Side-chain changes in an antibody Fv modelled against ClpS

The starting design is an antibody Fv set against the ATP-dependent Clp protease adapter protein ClpS, with its heavy chain mainly over loops of the target and its light chain over helices. All structures and binding effects described here are computed estimates that only experiment could confirm.

Target sequence: MFKVIMHNDDYTSMEFVVEMLMQVFHKSPTEANQIMLHIHFKGNGLCGVFPFEVAETKIAKVHATARAQGYPLRCSLAKA

Starting design: VH: EVQLQQSGAELVKPGASVKLSCTASGFTIKRAHIHWVKQRPEQGLEWIGRIKTRIGNTKYDPKFQGKATITADTSSNSAYLQLSSLTSEDTAVYYCSREGSRTPLDYWGQGTLVTVSA VL: DIQMTQSPSSLSASLGGKVTITCKASQDIGQFLAWYQHKPGKGPRLLIHYAFLLHPGIPSRFSGSGSGRDYSFSISNLEPEDIATYYCLQSKGPPTFGGGTKLEIK

This is the structural model for those sequences.
């Protein structure tokens, strides 16, 4: 199982981060906003824990969606 | 430090066009989204539109469709606002602003006054 | 498109006093609301984002609150430097401003 970690940057809007957490990681609006604020203040935050292949697929989706909107948003993996 | 330096005041005749510039320092415009905002004398702020510079995508408020054209040039680290078919209604101060993670308008230029006079 | 109704359009207050300005959105904007200070000859200055978060370097005498459609902004301990026009901005959709509030200090 692998943690998916989302990283803060100076360009990706808070709105977009909430949208990704809800759409890709299936967070409720309340959870998504809490994680978004954690990322903003602490530099990164936990999106969820998944099997390796699922985690890779979710990261790829976030990166592709972000790049299509002109954002540099980045996620990474860490062992759970 | 992040700064946006705008071109100087313009005095132009009705029917003409004008192109305003906004030059960034402290960041590369290629990674940013740039917005333009209008303020007529004694009036509030109006959003004109923005460019997502990396991908070249623009969006405009419907009020400014056909009036405003937003472009960018990454080699000069600059964004531009072109206003066409000028009328007295276009007399205003025009601001550029950088989109940041906090708000779409986190750093602002100093403004450029455009005066349309016969 | 999301409309912002800001009130009052102007107000006058004493040094050291407190003022409150409101913005009402035409729909829920999820606290994606910012407050700006604007002085003649300068670009607007970001004071507050996400309805209540102070921008770095902004004094704590500036504050914001609200949720849903209803938001407020306050300045306590008014100083002469606070003479300005104040605007709210929503960013849930394409950005739209409130009509602005001119603050005078008597």
């Amino acid at each position: 199982m692998f943690k998916v970690i989302m990283h803060n940057d100076d360009y990706t809007s808070m709105e977009f981060v909430v949208e990704m957490l809800m759409q890709v990681f299936h967070k409720s609006p309340t959870e998504a906003n809490q994680i978004m604020l954690h990322i903003h203040f602490k530099g990164n935050g936990l999106c969820g824990v998944f099997p390796f292949e699922v985690a890779e697929t979710k990261i790829a989706k976030v990166h592709a969606t972000a790049r299509a909107q002109g954002y540099p948003l980045r996620c990474s993996l860490a062992k759970a | 430090e992040v700064q946006l330096q705008q071109s100087g005041a313009e005095l132009v005749k009705p029917g003409a066009s004008v192109k305003l510039s906004c030059t960034a320092s402290g960041f590369t415009i290629k990674r940013a989204h740039i917005h333009w905002v209008k303020q007529r004398p004694e009036q509030g702020l109006e959003w004109i539109g923005r460019i997502k510079t990396r991908i070249g995508n623009t969006k405009y408020d419907p009020k400014f469709q056909g009036k405003a054209t937003i472009t960018a040039d990454t080699s000069s680290n600059s964004a531009y606002l072109q206003l066409s078919s000028l009328t007295s209604e276009d007399t205003a101060v025009y601001y550029c602003s950088r989109e940041g993670s906090r708000t779409p308008l986190d750093y602002w230029g100093q403004g450029t006054l455009v005066t349309v006079s016969a | 498109d999301i409309q912002m109704t800001q009130s009052p359009s102007s107000l006058s207050a004493s040094l050291g006093g407190k003022v409150t300005i409101t913005c009402k959105a035409s729909q829920d904007i999820g606290q994606f609301l910012a407050w700006y200070q604007h002085k003649p000859g300068k670009g607007p200055r970001l004071l507050i984002h996400y309805a209540f978060l102070l921008h770095p370097g902004i004094p704590s005498r500036f504050s914001g609150s609200g949720s849903g459609r209803d938001y407020s902004f306050s300045i306590s301990n008014l100083e002469p430097e606070d003479i300005a026009t104040y605007y709210c901005l929503q960013s849930k959709g394409p950005p739209t401003f409130g009509g602005g509030t001119k603050l005078e200090i008597k």

Residues are numbered sequentially along each chain, and binder residues are marked heavy or light. Heavy R31 rests against target Y11, while heavy H33, K52 and E99 hydrogen-bond to the target's Q69–Y71 stretch. In CDR-H3, heavy S101 makes backbone hydrogen bonds with target D10 and M14, and heavy R102 lies against target H40. Light F32, H49, Y50 and L53 together cover target M14, E15, M36, L37 and F41. Light Y50 also hydrogen-bonds to target N33, and light S91 to target E15. Each step alters the incumbent, the best design so far, and is compared with it.

Step 1. The model suggests that light S91R leaves affinity for the target far lower than before. The serine, in CDR-L3, hydrogen-bonds to target E15. Arginine could in principle form a salt bridge with that glutamate, but the variant cannot be placed reliably on the target. The long side chain may lack room, although no contacts are available to confirm this. The starting design remains the incumbent.

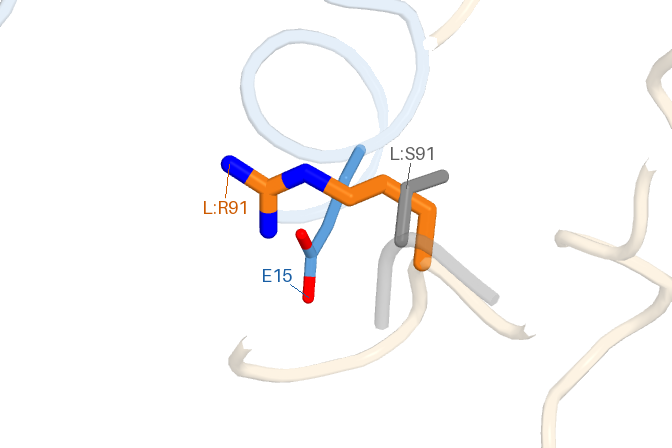
Light S91R near target E15, with the old side chain in gray, the new one in orange and target residues in blue. The close-ups each come from a single predicted structure, whose polar contacts are dashed; the description keeps to bonds found in a majority of the models.

Step 2. Next to the incumbent, the heavy E99Q variant is predicted to bind better. Both side chains hydrogen-bond from CDR-H3 to target Y71. Nearby, heavy H33 moves its hydrogen bond from the backbone of target G70 to that of Q69, and heavy K52 loses its bond to the Q69 backbone. Glutamine keeps the reach of glutamate without the charge, which plausibly suits a site that includes the acidic target residues D9, D10 and E15. The change is carried forward.

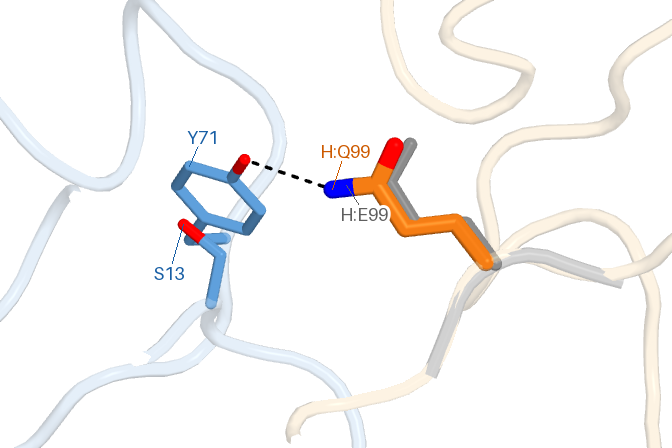
Heavy E99Q with target S13 and Y71.

Step 3. Carrying heavy R31L/N57D/Q99D, the binder falls far short of the incumbent in predicted binding. Heavy L31 lies against target Y11 as the arginine does, and heavy position 57 has no lasting contact in either form. The shorter heavy D99 loses the bond to target Y71. Heavy H33 and S101 also lose backbone links to target Q69 and M14, while heavy K52 and R102 gain bonds to the Q69 backbone and N8. Added negative charge may be costly near the target's acidic residues, but no single change can be blamed. None is kept.

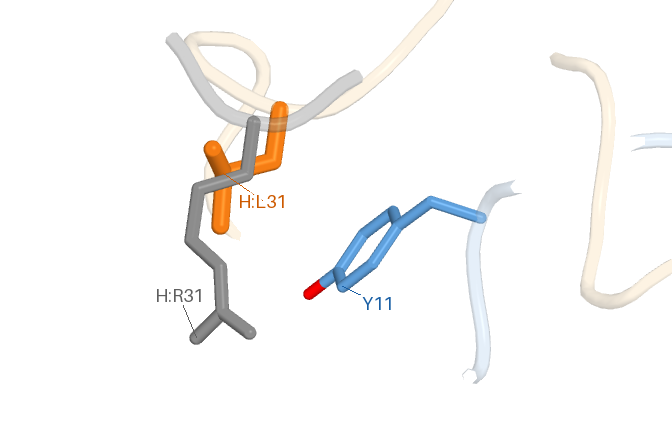
Heavy R31L beside target Y11.

Step 4. Light G30Q is expected to weaken the complex. The glycine, in CDR-L1, only grazes target N33, whereas glutamine lies against target P29 and hydrogen-bonds to N33 through both backbone and side chain. Light F32 gains contact with target V18, and heavy S101 with D10 and Y11. However, heavy Q99 loses its bond to target Y71, heavy H33 its bond to the Q69 backbone, and heavy A32 its contact with Y11. These heavy-chain losses may outweigh the local gain. The incumbent stands.

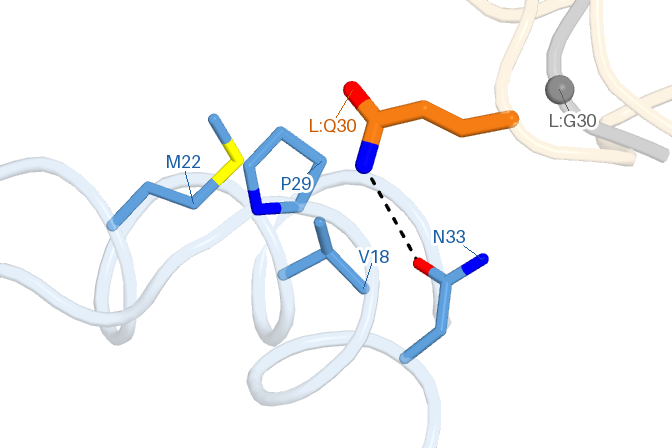
Light G30Q with target V18, M22, P29 and N33.

Step 5. With heavy I55V/R102K and light G30Q swapped in, the design ends up a stronger predicted binder. Heavy V55 keeps the isoleucine's contact with target Q69. Where heavy R102 only lies against target H40, the lysine also contacts M14 and hydrogen-bonds to N8 and the backbone of D9 and T12. Its compact ammonium group seems well suited to this cluster of acceptors. Light Q30 engages target P29 and N33, now with a bond to the P29 backbone, and light F32 extends to V18 and M36. The heavy-chain losses of step 4 recur. Since light G30Q alone is unfavorable, the gain presumably depends on one or both heavy changes. All three are carried forward.

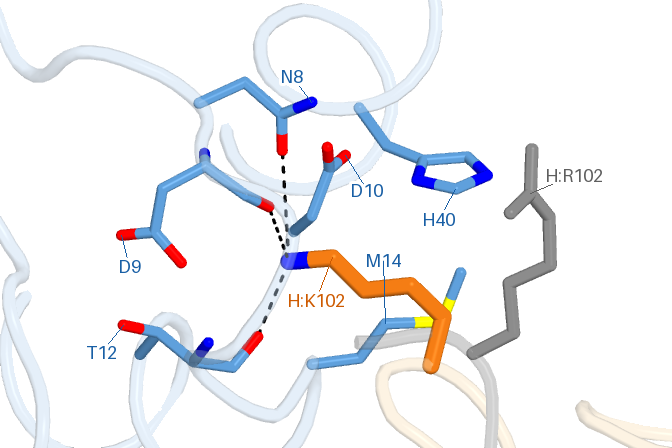
Heavy R102K with target N8, D9, D10, T12, M14 and H40.

Step 6. For heavy N57T/T103S with light F52Y, the computed result is improved binding. Neither heavy position, in CDR-H2 and CDR-H3 respectively, holds a lasting contact before or after. Light Y52, in CDR-L2, adds only a glancing touch on target L37. The contacts do not explain the gain, and the variant becomes the incumbent with all three changes.

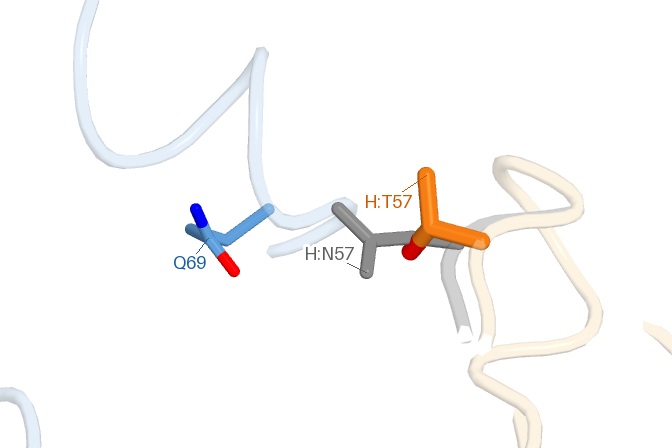
Heavy N57T, drawn with target Q69.

Step 7. The model puts the affinity of heavy V55I/Q99H with light S91Y far below the incumbent's. Heavy I55 contacts target G70 as well as Q69, and heavy H99 trades faint contact with target S13 and Y71 for a hydrogen bond to E15. Light Y91 presses against E15 without the serine's hydrogen bond, and light F32 loses target M36. Crowding around E15 is a reasonable suspicion, given step 1, but the changes are not separated. All are discarded.

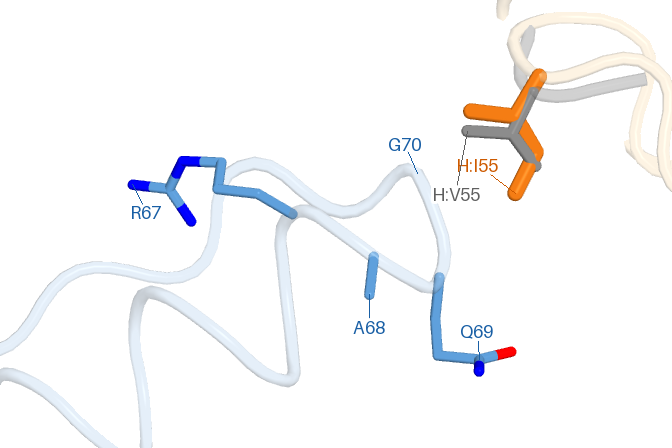
Heavy V55I with target R67, A68, Q69 and G70.

Step 8. Compared with the incumbent, the light Y52G variant is predicted to bind about equally well. Removing the ring removes only its marginal contact with target L37. This side chain therefore appears to contribute little, and is an unlikely source of the gain in step 6. The incumbent keeps its tyrosine.

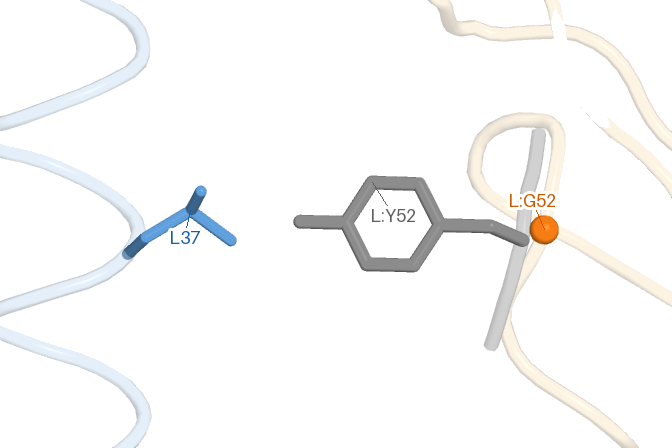
Light Y52G near target L37.

Step 9. Bearing light S91D, the binder underperforms the incumbent by a wide margin in modelled binding. The serine's hydrogen bond to target E15 gives way to a faint contact, as might be expected when two carboxylates repel. Further off, light F32 loses target M36, light Y50 loses M14 and heavy V55 loses Q69. A modest size is apparently not enough at this position, and the serine stays.

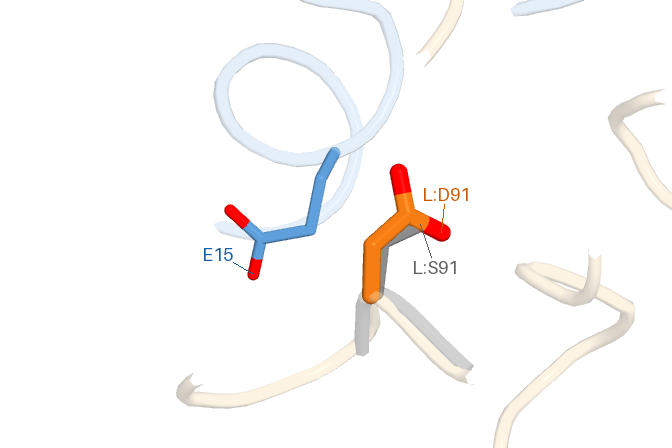
Light S91D beside target E15.

Step 10. Heavy K102N is expected to weaken the complex greatly. Asparagine keeps the contact with target H40 but loses M14 and the hydrogen bonds to N8, D9 and T12. Heavy R31 and Q99 gain bonds to target Y11 and Y71, heavy K52 replaces V55 against Q69, and light Q30 lifts off P29. This single change indicates that the lysine matters, probably because a short, neutral amide can neither reach the loop nor offer it a positive charge. The lysine is retained.

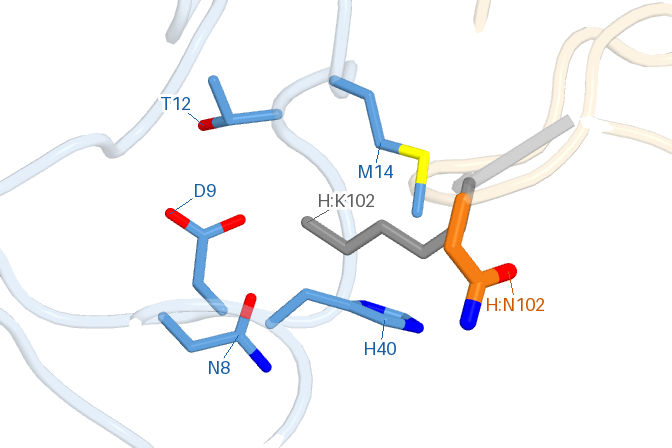
Heavy K102N with target N8, D9, T12, M14 and H40.

Step 11. With heavy K52T, the design becomes a stronger binder in the prediction. The CDR-H2 lysine hydrogen-bonds to target Q69, whereas threonine only skims Q69 and G70, and heavy V55 also loses its contact with Q69. In exchange, heavy Q99 recovers its bond to target Y71 and light S91 sits closer against E15. A shorter side chain at this edge may let the middle of the interface settle, making the direct bond dispensable. The change is carried forward.

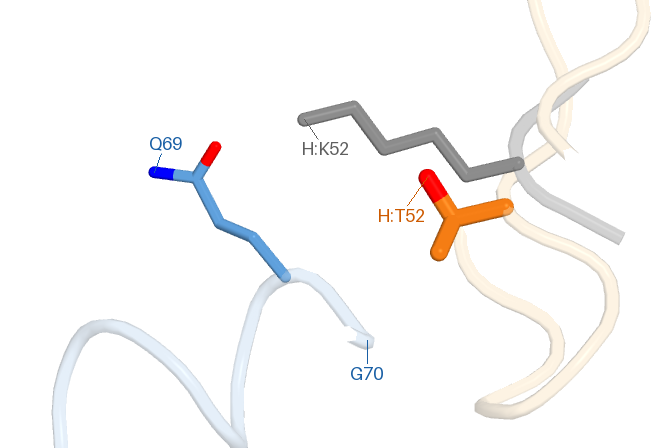
Heavy K52T with target Q69 and G70.

Step 12. The computed result for heavy T57S is essentially unaffected binding. Both residues just brush target A68, so the threonine's extra methyl group seems to matter little at this rim position. The incumbent is unchanged.

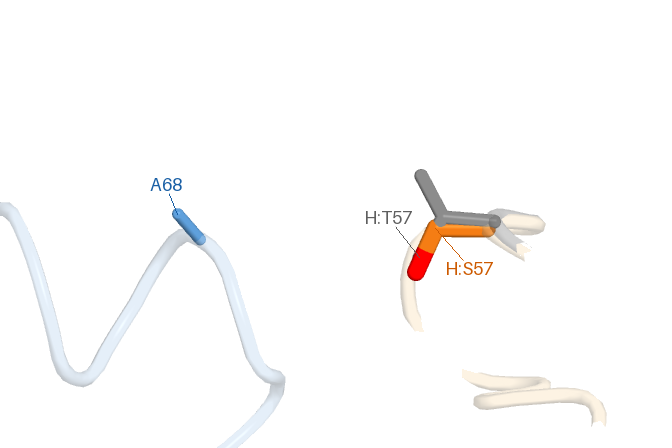
Heavy T57S near target A68.

Step 13. According to the model, light S91F leaves affinity much lower than before. Phenylalanine still contacts target E15 but cannot hydrogen-bond to it, and light Y50 loses target M14. Taken with the arginine, tyrosine and aspartate variants, this suggests that the position needs a small, uncharged hydrogen-bond donor. The serine stays.

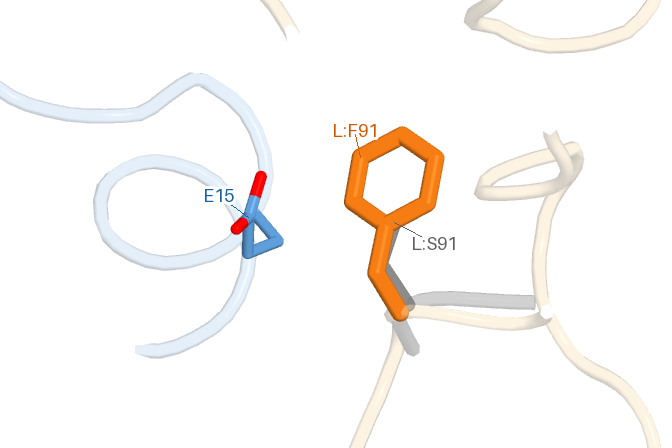
Light S91F beside target E15.

Step 14. Against the incumbent, the variant with heavy K102F and light Q30G/P94S is predicted to bind far worse. Heavy F102 lies among target M14, L37, H40 and F41 but gives up the bonds to N8, D9 and T12. Light G30 keeps only a backbone bond to target N33, and light position 94, in CDR-L3, has no lasting contact in either form. Heavy S101 gains contacts with target D10, Y11 and M14. The result fits the view that nonpolar contact cannot replace the lysine's bonds, though the light changes may contribute. None is kept.

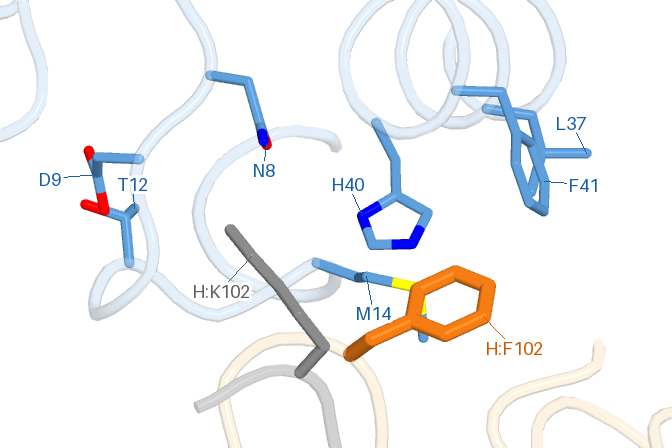
Heavy K102F with target N8, D9, T12, M14, L37, H40 and F41.

Step 15. The binder carrying heavy R31W and light Q30N/Y50A trails the incumbent heavily in computed binding. No dependable bound structure emerges, so only the old contacts can be read. Heavy R31 rests on target Y11, light Q30 engages P29 and N33, and light Y50 covers M14, M36 and L37 while bonding to N33. Alanine can supply neither that ring surface nor the hydroxyl, making it a likely but unproven cause. The changes are dropped.

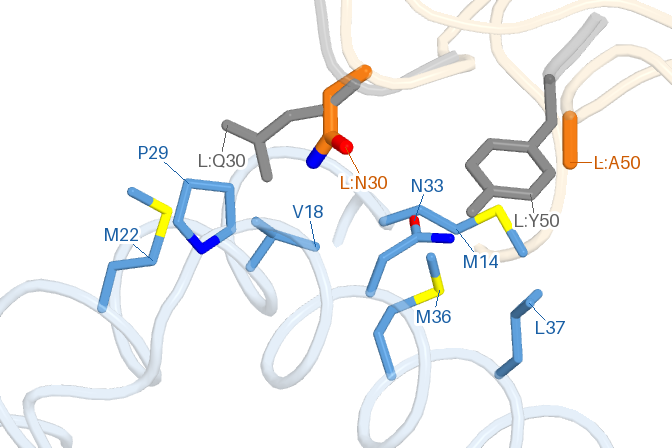
Light Q30N/Y50A with target M14, V18, M22, P29, N33, M36 and L37.

Step 16. Heavy S101L/K102H with light Q30V is expected to give a much weaker complex. Heavy L101 contacts target D10 and Y11 more firmly than the serine does. Heavy H102 hydrogen-bonds to target H40 but leaves N8, D9, T12 and M14. Light V30 keeps contact with target P29 and the backbone bond to N33 but loses the glutamine's other bonds, and light F32 loses M36. Polar anchors disappear from both chains, and either loss could contribute. The incumbent stands.

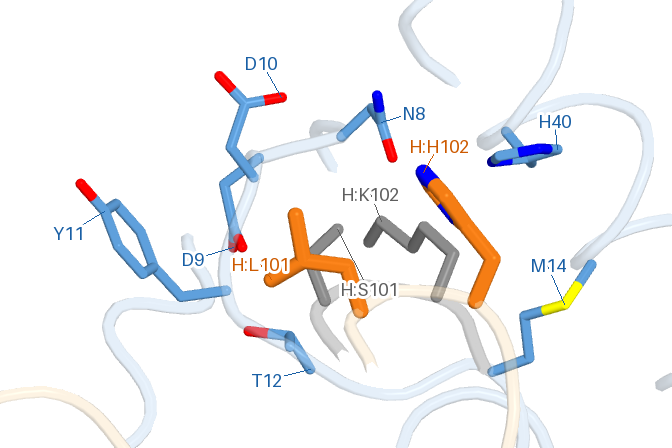
Heavy S101L/K102H with target N8, D9, D10, Y11, T12, M14 and H40.

Step 17. Once light F32Y/Y50L/L53A is swapped in, the design is predicted to be a far weaker binder, and its position on the target is uncertain. In the incumbent, light F32 covers target M14, E15, V18 and M36, light Y50 adjoins it, and light L53 has only faint contact with M14 and F41. Adding a hydroxyl to one ring while removing the other may spoil the fit to this largely nonpolar patch, but the effects cannot be separated. None is kept.

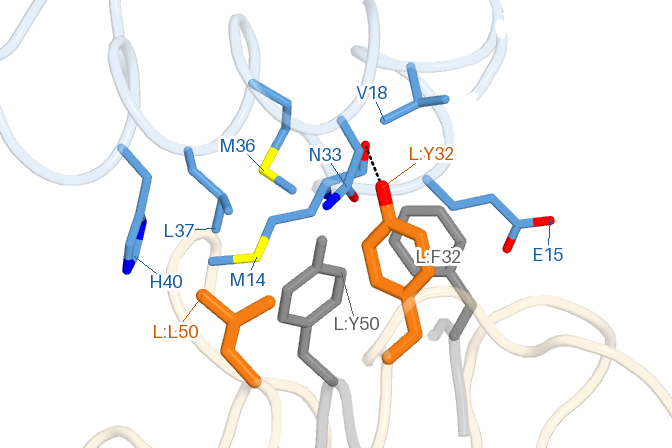
Light F32Y/Y50L with target M14, E15, V18, N33, M36, L37 and H40.

The best design overall is the one from step 11, carrying heavy K52T/I55V/N57T/E99Q/R102K/T103S and light G30Q/F52Y. It is predicted to bind far better than the start, and its interface is modelled with confidence.

Final design: VH: EVQLQQSGAELVKPGASVKLSCTASGFTIKRAHIHWVKQRPEQGLEWIGRITTRVGTTKYDPKFQGKATITADTSSNSAYLQLSSLTSEDTAVYYCSRQGSKSPLDYWGQGTLVTVSA VL: DIQMTQSPSSLSASLGGKVTITCKASQDIQQFLAWYQHKPGKGPRLLIHYAYLLHPGIPSRFSGSGSGRDYSFSISNLEPEDIATYYCLQSKGPPTFGGGTKLEIK

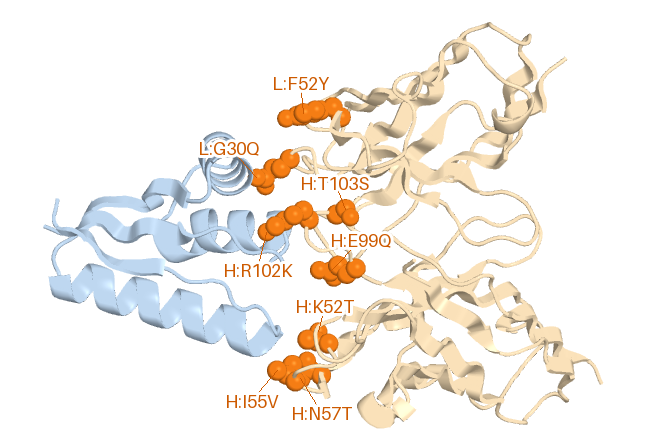
The whole final complex, with the target in pale blue, the binder in pale orange and side chains that differ from the start as orange spheres.

On this target, the predictions favor polar anchors around an aromatic core. The clearest preferences are lysine at heavy 102, reaching target N8 and the backbone of D9 and T12, and a small hydroxyl at light 91 for target E15. Light F32 and Y50 cover the helical patch of target M14, V18, M36 and L37, although they are only tested alongside other changes. Neutral glutamine is preferred to glutamate at heavy 99, facing target Y71, while heavy H33 and R31 rest against Y71 and Y11. Glutamine at light 30 engages target P29 and N33, but is favored only in combination with other changes. At the rim, threonine is preferred to lysine at heavy 52, and light 52 and heavy 57 tolerate smaller residues. The predictions argue against bulk or charge at light 91, against shorter or aromatic replacements for the heavy 102 lysine and, less directly, against removing the light Y50 ring.